The site on the ParE toxin of a Bacteroidia parDE toxin-antitoxin system posed a mixed chemical problem. Its helices set isoleucines and a tyrosine among acidic and basic side chains, so a binder had to cover greasy surface without leaving buried polar groups unpaired.

The target sequence was: MAYKVILDPAVSHDIEESIEWYNNAQSGLGIKFYRQVGIAIKTLQKNPFGFAIRYKSSRTVLVQKFPFMIHFFVDTEKEIIVVTAILHTSRNPELWGTME

The starting nanobody was: QVQLVESGGGLVQAGGSLRLSCAVSGRLFSNYWVGWFRQAPGKEREFVATISSRSGLTLYADSVKGRFTISRDTAKNMVFLQMNSLKIEDTALYYCAVDQNQGIGFFEAGDDLDYWGQGTQVTVSS

A model of the two together, with the target as the first chain:
Amino acid sequence: MAYKVILDPAVSHDIEESIEWYNNAQSGLGIKFYRQVGIAIKTLQKNPFGFAIRYKSSRTVLVQKFPFMIHFFVDTEKEIIVVTAILHTSRNPELWGTME
Amino acid sequence: QVQLVESGGGLVQAGGSLRLSCAVSGRLFSNYWVGWFRQAPGKEREFVATISSRSGLTLYADSVKGRFTISRDTAKNMVFLQMNSLKIEDTALYYCAVDQNQGIGFFEAGDDLDYWGQGTQVTVSS
């Protein structure tokens, strides 16, 4: 069944900052980003295990058409998905290797 | 648990204005977006405008941008849609909707929102 999705407060802030950034870059881009984030969240809600584990129990999903990935984990006992980060794909990949 | 009641619809001549209200009652646990959708007879429901509970950031469909303004009164738990320069094409049943505890970004992804109002009719005549 569908798991409940919970976003960490920092993620909500980052999504809204990204929307504003895209609107400032080009009129109409913010709402397109908003749409793709929503689609990504609905996709992971429907099939949270369809995404490979990257680090420790964390999984990622691409925000289609935008260079962002949503990071999340699945708590099967509580039947929830916790979104922990939304990160630009061009950020330093070496930071991923230092997460412990 | 969350109830939405729309009001403010009615008949108005083209070029006129209306202000829709959505009273939100019940418990909200986390950040959410409140928005408006509309559906004309024989057409699919379409997104109109939304506002973030966290920051007040607003987003609008291209068809209403510059003419409609979404706003909120947090003390009264009210969300408003000020509709100016109304056109015949704006005729529709207008719905208020909320996603609670789902996060951000899904309003445009589909119609699977947690709570919907019953709708208020807006009719624009020539």

All structures and effects described here were computed, and none was checked at the bench. Numbering runs sequentially along each chain rather than by an antibody scheme. Every swap was in the binder, and the residues it touched were the target's.

The first mutant paired L59→F in CDR2 with A109→K in CDR3. L59 lay against target I31 and Y34, while A109 had no stable partner. The binder bearing both was predicted to engage the target less tightly than the starting design did. F59 also reached I19, but the pose moved, and framework residues F47 and K65 lost target I31 and S27. The ring may have been too bulky, although the lysine could have contributed.

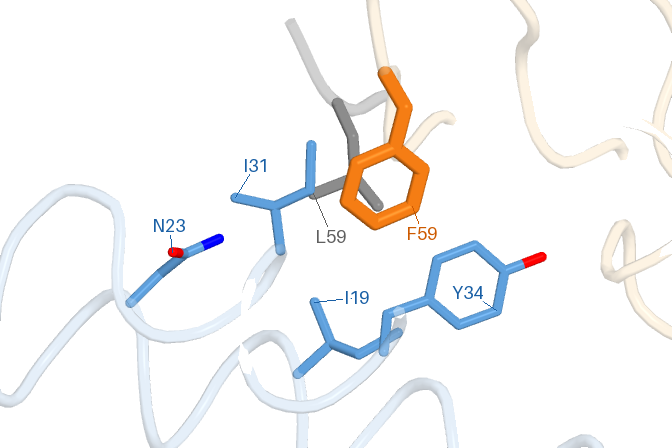
L59→F beside target I19, I31 and Y34, with the old side chain gray, the new one orange and target residues blue. Here and below, any dashes link polar atoms that lie close in one sampled model; some don't hold up in repeat predictions, and the text doesn't count them.

L57→K replaced a CDR2 leucine that rested on target E16, I19 and E20. Predicted binding weakened sharply, and no reliable pose emerged. Despite the nearby glutamates, this spot probably needed nonpolar packing against I19 and the acids' carbon stems more than a countercharge.

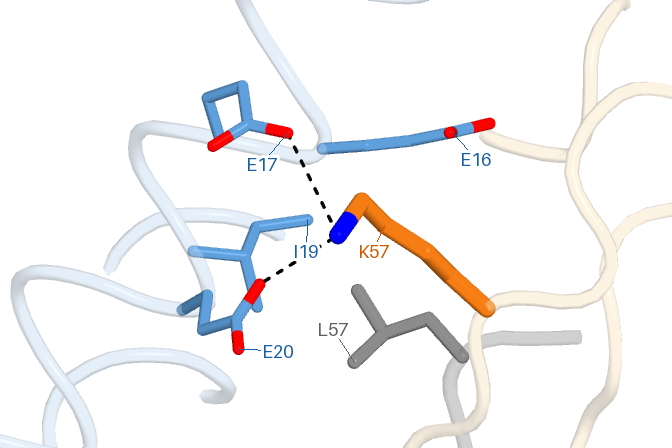
L57→K beside target E16, I19 and E20.

The next mutant combined R54→L, S55→A and L57→D in CDR2 with I104→L in CDR3. R54 lay on target H13 and formed a salt bridge with E16, which S55 hydrogen-bonded and L57 covered. I104 only grazed Y34, G38 and I41. Modelled binding after these swaps was greatly reduced, and the binder could not be placed with confidence. Removing polar partners of target E16 while adding an acid beside it was a plausible cause.

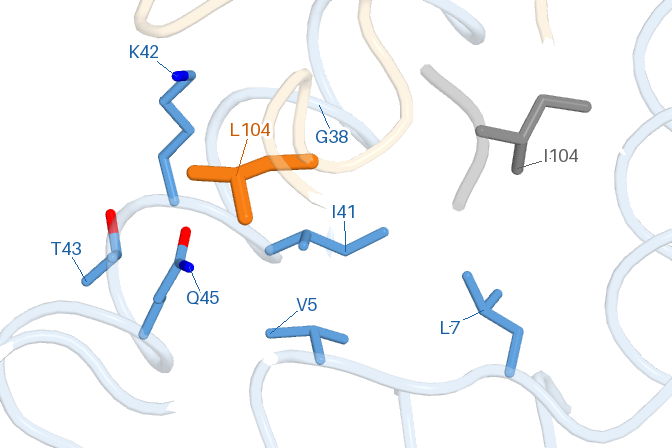
I104→L, laid onto the earlier design's pose, near target L7, G38 and I41.

R54→Y then came with F106→Y, E108→V and A109→L in CDR3. R54 held target H13 and E16, F106 brushed Y34, and the other two had no lasting contacts. This mutant's predicted affinity increased, and it became the running best. Y54 kept the packing and hydrogen-bonded to H13, while Y106 lay across I41 and K42 and bonded to Q45. V108 covered I31, Y34 and R35, and L109 covered G38, I39 and K42. Binder I104 also gained target L7 and a backbone bond to G38, and W33 bonded to Y34 as binder F107 left it. CDR3 had apparently acquired a nonpolar face suited to the helix, though no single swap could claim the credit.

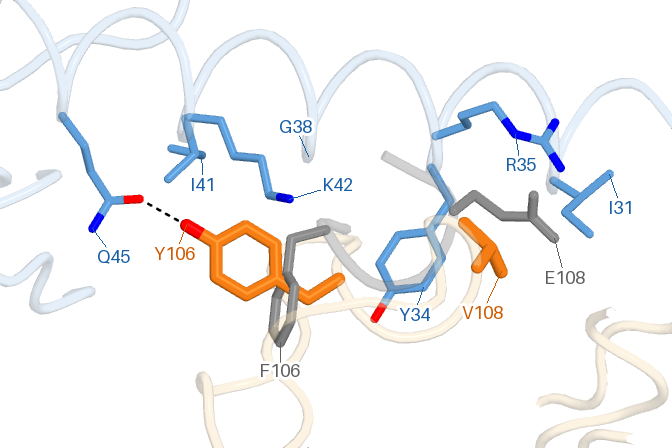
E108→V and F106→Y among target I31, Y34, R35, I41, K42 and Q45.

On that background, L59→Y altered the leucine on target I31 and Y34, and D112→G removed a CDR3 acid paired with K42. The prediction was a large loss of affinity. Y59 traded Y34 for I19, G112 found no partner, and binder Y54 lost its bond to H13. The framework contacts vanished as they had with F59, again suggesting that a ring fitted poorly here.

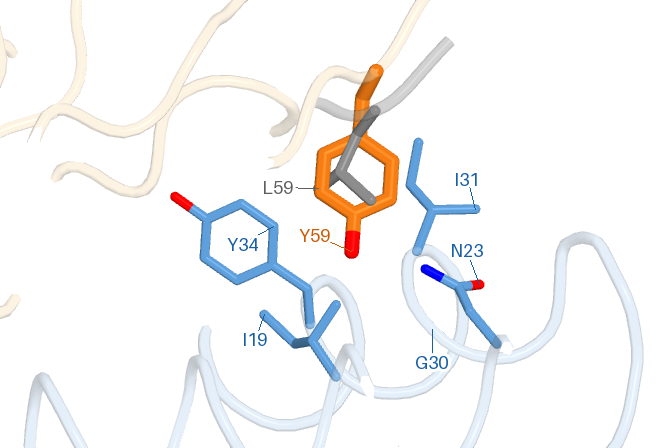
L59→Y beside target I19, I31 and Y34.

L59→V and D112→N changed the same packing leucine and salt-bridging acid. This binder was expected to hold the target less tightly than the running best did. V59 retained I31 and Y34, but N112 merely skimmed K42 and Q45, and binder W33 lost its bond to Y34. Either the shorter side chain or the missing charge could have been responsible.

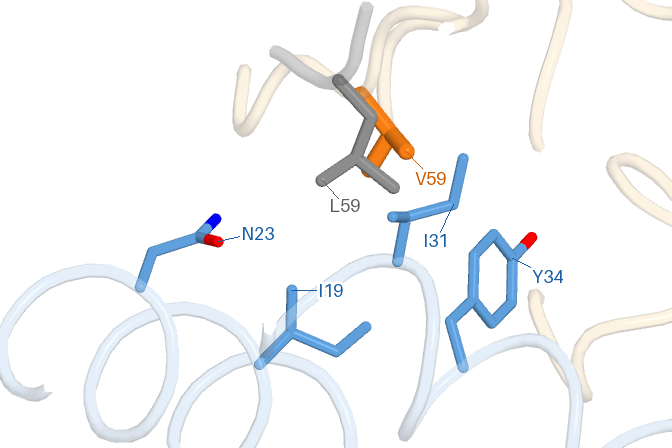
L59→V beside target I19, I31 and Y34.

I104→T changed a residue that now touched target L7 and I41 and bonded backbone to backbone with G38. Computed binding improved relative to the running best, and the swap was kept. T104 made the same contacts, while binder L57 slipped off E16, so the contacts did not explain the gain. Perhaps a smaller, more polar side chain sat more easily where the backbones met.

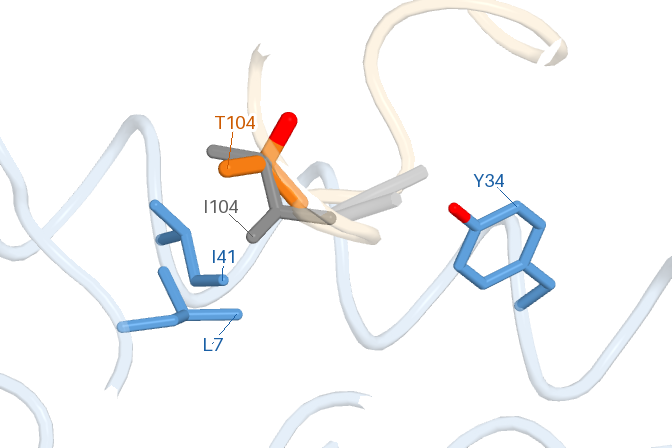
I104→T beside target L7, Y34 and I41.

Q102→G and V108→I followed, both in CDR3. Q102 used its backbone to bond to target S12, and V108 sat on I31, Y34 and R35. Binding after these swaps was predicted to improve, and both were carried forward. G102 preserved its bond, and I108 kept the packing and added a backbone bond to R35, although T104 lost target I41 and L109 lost R35. Glycine may have relaxed the loop, or isoleucine may have filled the space better.

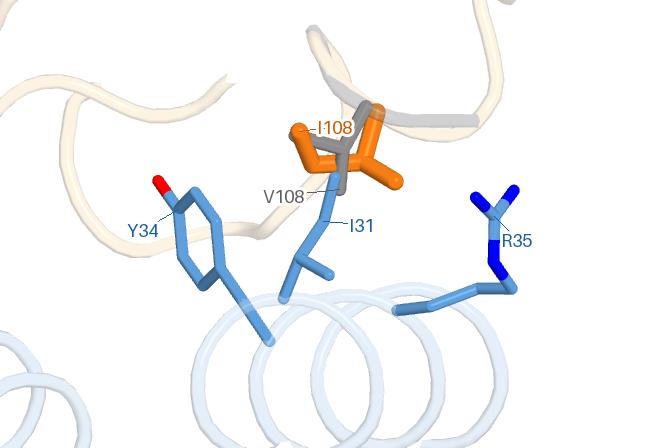
V108→I against target I31, Y34 and R35.

S55→G removed a hydroxyl bonded to target E16, while Y106→R replaced the ring spanning I41, K42 and Q45. The mutant's computed affinity decreased. G55 still bonded to E16 through its backbone, but R106 had no steady partner. Amid other rearrangements, binder W33 lost its bond to Y34 and D112 its bridge to K42. This mutant alone could not show which swap was costly.

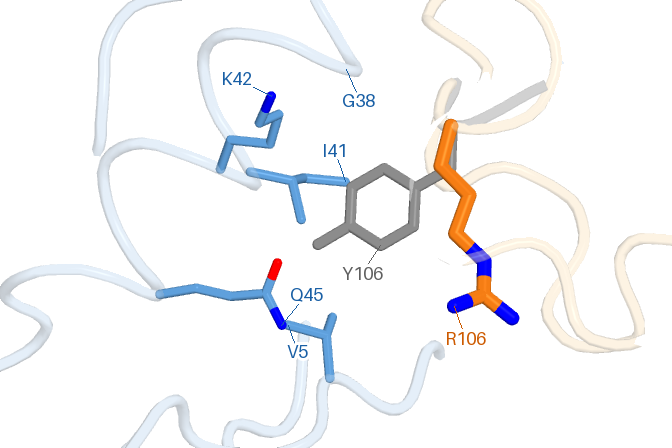
Y106→R near target I41, K42 and Q45.

Another mutant joined N31→T and W33→F in CDR1 to Y54→S and L59→G. Binder N31 bonded to target H13, and W33 covered E16, I19 and Y34, bonding to the last. Y54 lay on H13 and E16, and L59 on I31 and Y34. A large affinity loss was predicted. S54 found a bond to E16, but T31 and G59 hardly reached the target, and F33 lost both I19 and the hydrogen bond. Shrinking so many packing side chains probably hollowed out the interface.

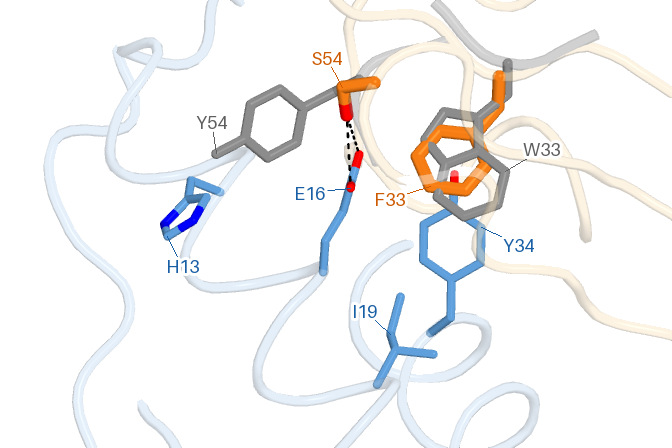
W33→F and Y54→S beside target H13, E16, I19 and Y34.

T104→I restored isoleucine where threonine rested on target L7. The binder bearing it was predicted to engage far less tightly than the running best did. I104 touched L7 and I41 and bonded to G38, but binder G103 lost its backbone bond to Y34 and D112 its bridge to K42. The extra local packing seemed to come at the expense of the surrounding loop.

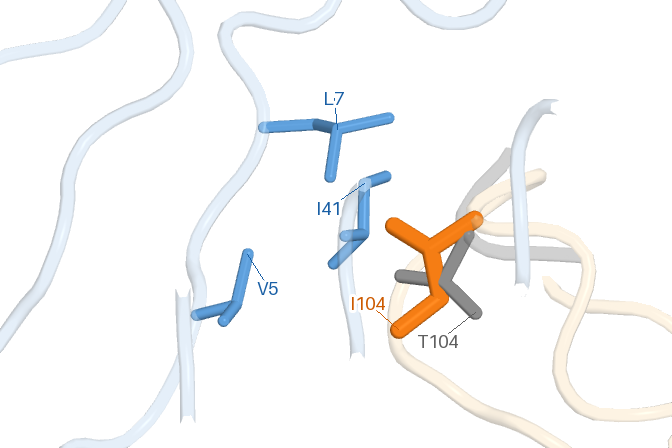
T104→I beside target V5, L7 and I41.

Y106→R was then made alone, again removing the tyrosine from target I41, K42 and Q45. Predicted binding was essentially unchanged, and the running best stayed. R106 made no lasting contact and D112 lost its salt bridge, while T104 regained I41. Those losses were surprisingly well tolerated, which pointed to S55→G as the liability in the earlier pair.

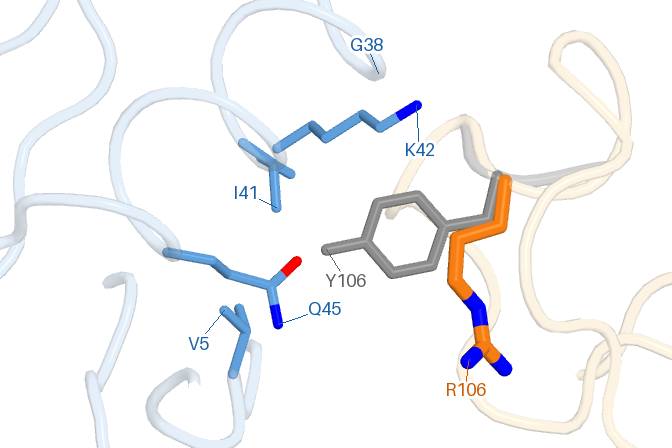
Y106→R near target G38, I41, K42 and Q45.

Y54→R and T104→I reverted the tyrosine on target H13 and E16 and the threonine on L7. Modelled binding after this pair was much reduced. R54 recovered its salt bridge to E16 and I104 added I41 and the G38 bond, while binder N31 lost H13. Since T104→I alone had been so costly, the arginine could not be blamed, but it offered no rescue.

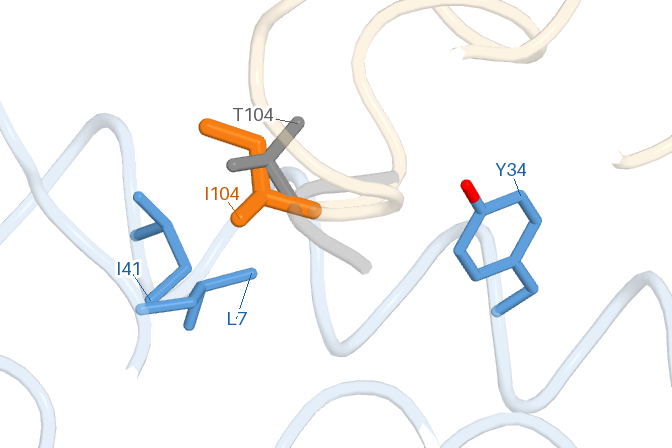
T104→I beside target L7, Y34 and I41.

W33→E, L59→V, Y106→R and L109→F spanned all three CDRs. W33 covered target E16, I19 and Y34, L59 touched I31 and Y34, Y106 reached I41, K42 and Q45, and L109 lay on G38 and I39. The computed result was a steep loss of affinity. E33 kept only Y34, V59 held its contacts, R106 touched I41, and F109 added K42. Binder L57, K65 and G103 each lost a contact. Replacing an indole with an acid near target E16 was the likeliest culprit, though it was not isolated.

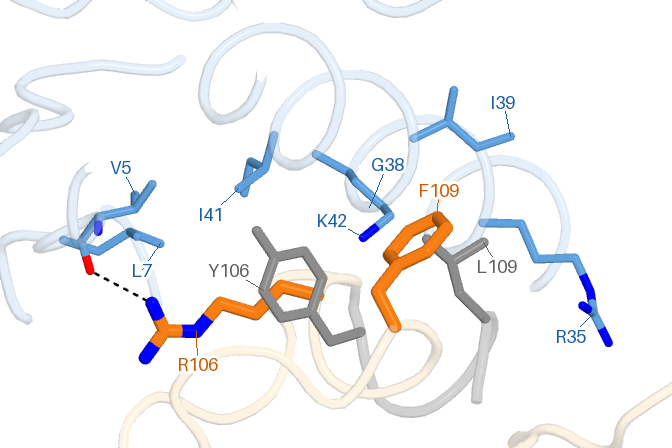
Y106→R and L109→F among target G38, I39, I41 and K42.

N31→D and Y106→T changed the asparagine bonded to target H13 and the tyrosine on I41, K42 and Q45. This binder was expected to engage less tightly than the running best did. D31 kept its bond, T106 touched only G38, and binder G103 lost its bond to Y34. Because arginine had shed the tyrosine's contacts harmlessly, the cause may have been the new acid near target E16 or a β-branched residue disturbing CDR3.

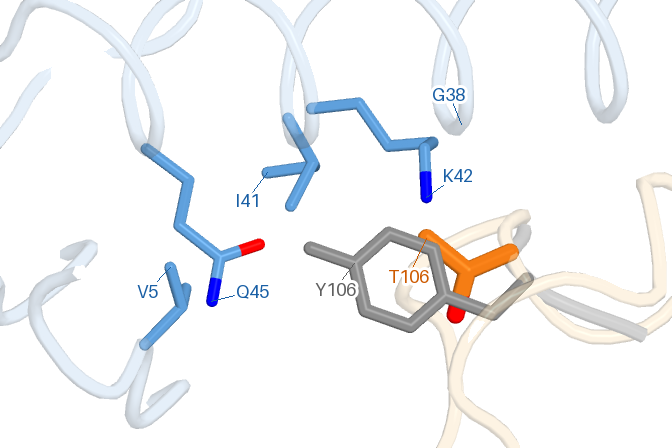
Y106→T near target G38, I41, K42 and Q45.

T104→M lengthened the side chain resting on target L7. The mutant's predicted affinity decreased. M104 reached V5, L7 and I41 and bonded to G38, while binder L109 gained K42 and W33 lost I19. As with isoleucine, a larger nonpolar group touched more here but apparently compromised the fit elsewhere.

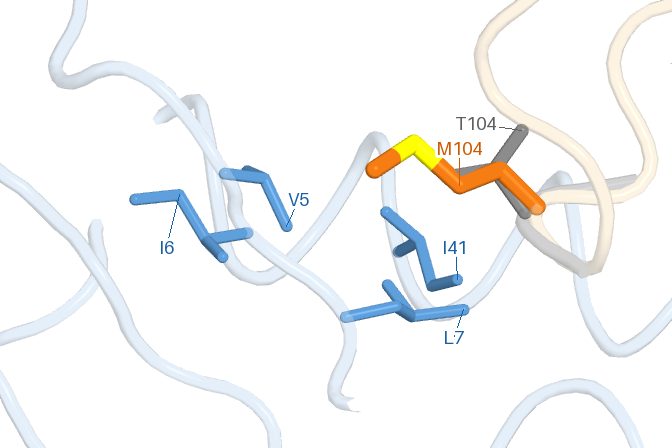
T104→M beside target V5, L7 and I41.

I108→V shortened the residue on target I31, Y34 and R35, and D111→L replaced a CDR3 acid that lay against K42 and paired with its charge. Computed binding improved relative to the running best, and both swaps were kept. V108 held the packing without the backbone bond to R35, L111 still lay on K42, Y106 gained G38, and L109 regained R35. With binder D112 still supplying a countercharge, leucine may have better suited the lysine's carbon stem, although the swaps were not separated.

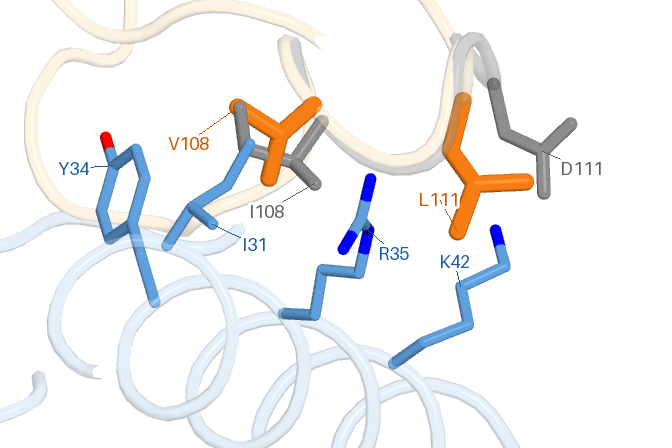
I108→V and D111→L beside target I31, Y34, R35 and K42.

That mutant was the overall best, with a confidently modelled interface and far better predicted binding than the start. It carried R54→Y, Q102→G, I104→T, F106→Y, E108→V, A109→L and D111→L.

Its sequence was: QVQLVESGGGLVQAGGSLRLSCAVSGRLFSNYWVGWFRQAPGKEREFVATISSYSGLTLYADSVKGRFTISRDTAKNMVFLQMNSLKIEDTALYYCAVDQNGGTGYFVLGLDLDYWGQGTQVTVSS

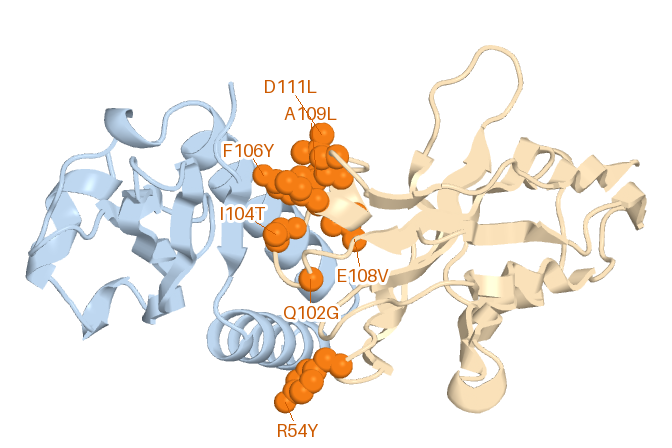
The final complex, with the target pale blue, the binder pale orange and side chains that differ from the start as orange spheres.

Against the target helix bearing H13, E16 and I19, the predictions favored binder W33, Y54 and L57 for packing, with S52 and S55 offering hydroxyls to E16. Against the helix running from I31 to Q45, they favored aliphatic side chains: leucine at binder positions 59, 109 and 111 and valine or isoleucine at 108, with D112 beside target K42. Much of that rested on combined swaps. The clearest single preference was threonine at 104, within a glycine-rich stretch that bound through its backbone, whereas 106 accepted tyrosine or arginine. The predictions went against charge at 57 and larger nonpolar residues at 104 and, less cleanly, against rings at 59, loss of the hydroxyl at 55 and replacement of W33.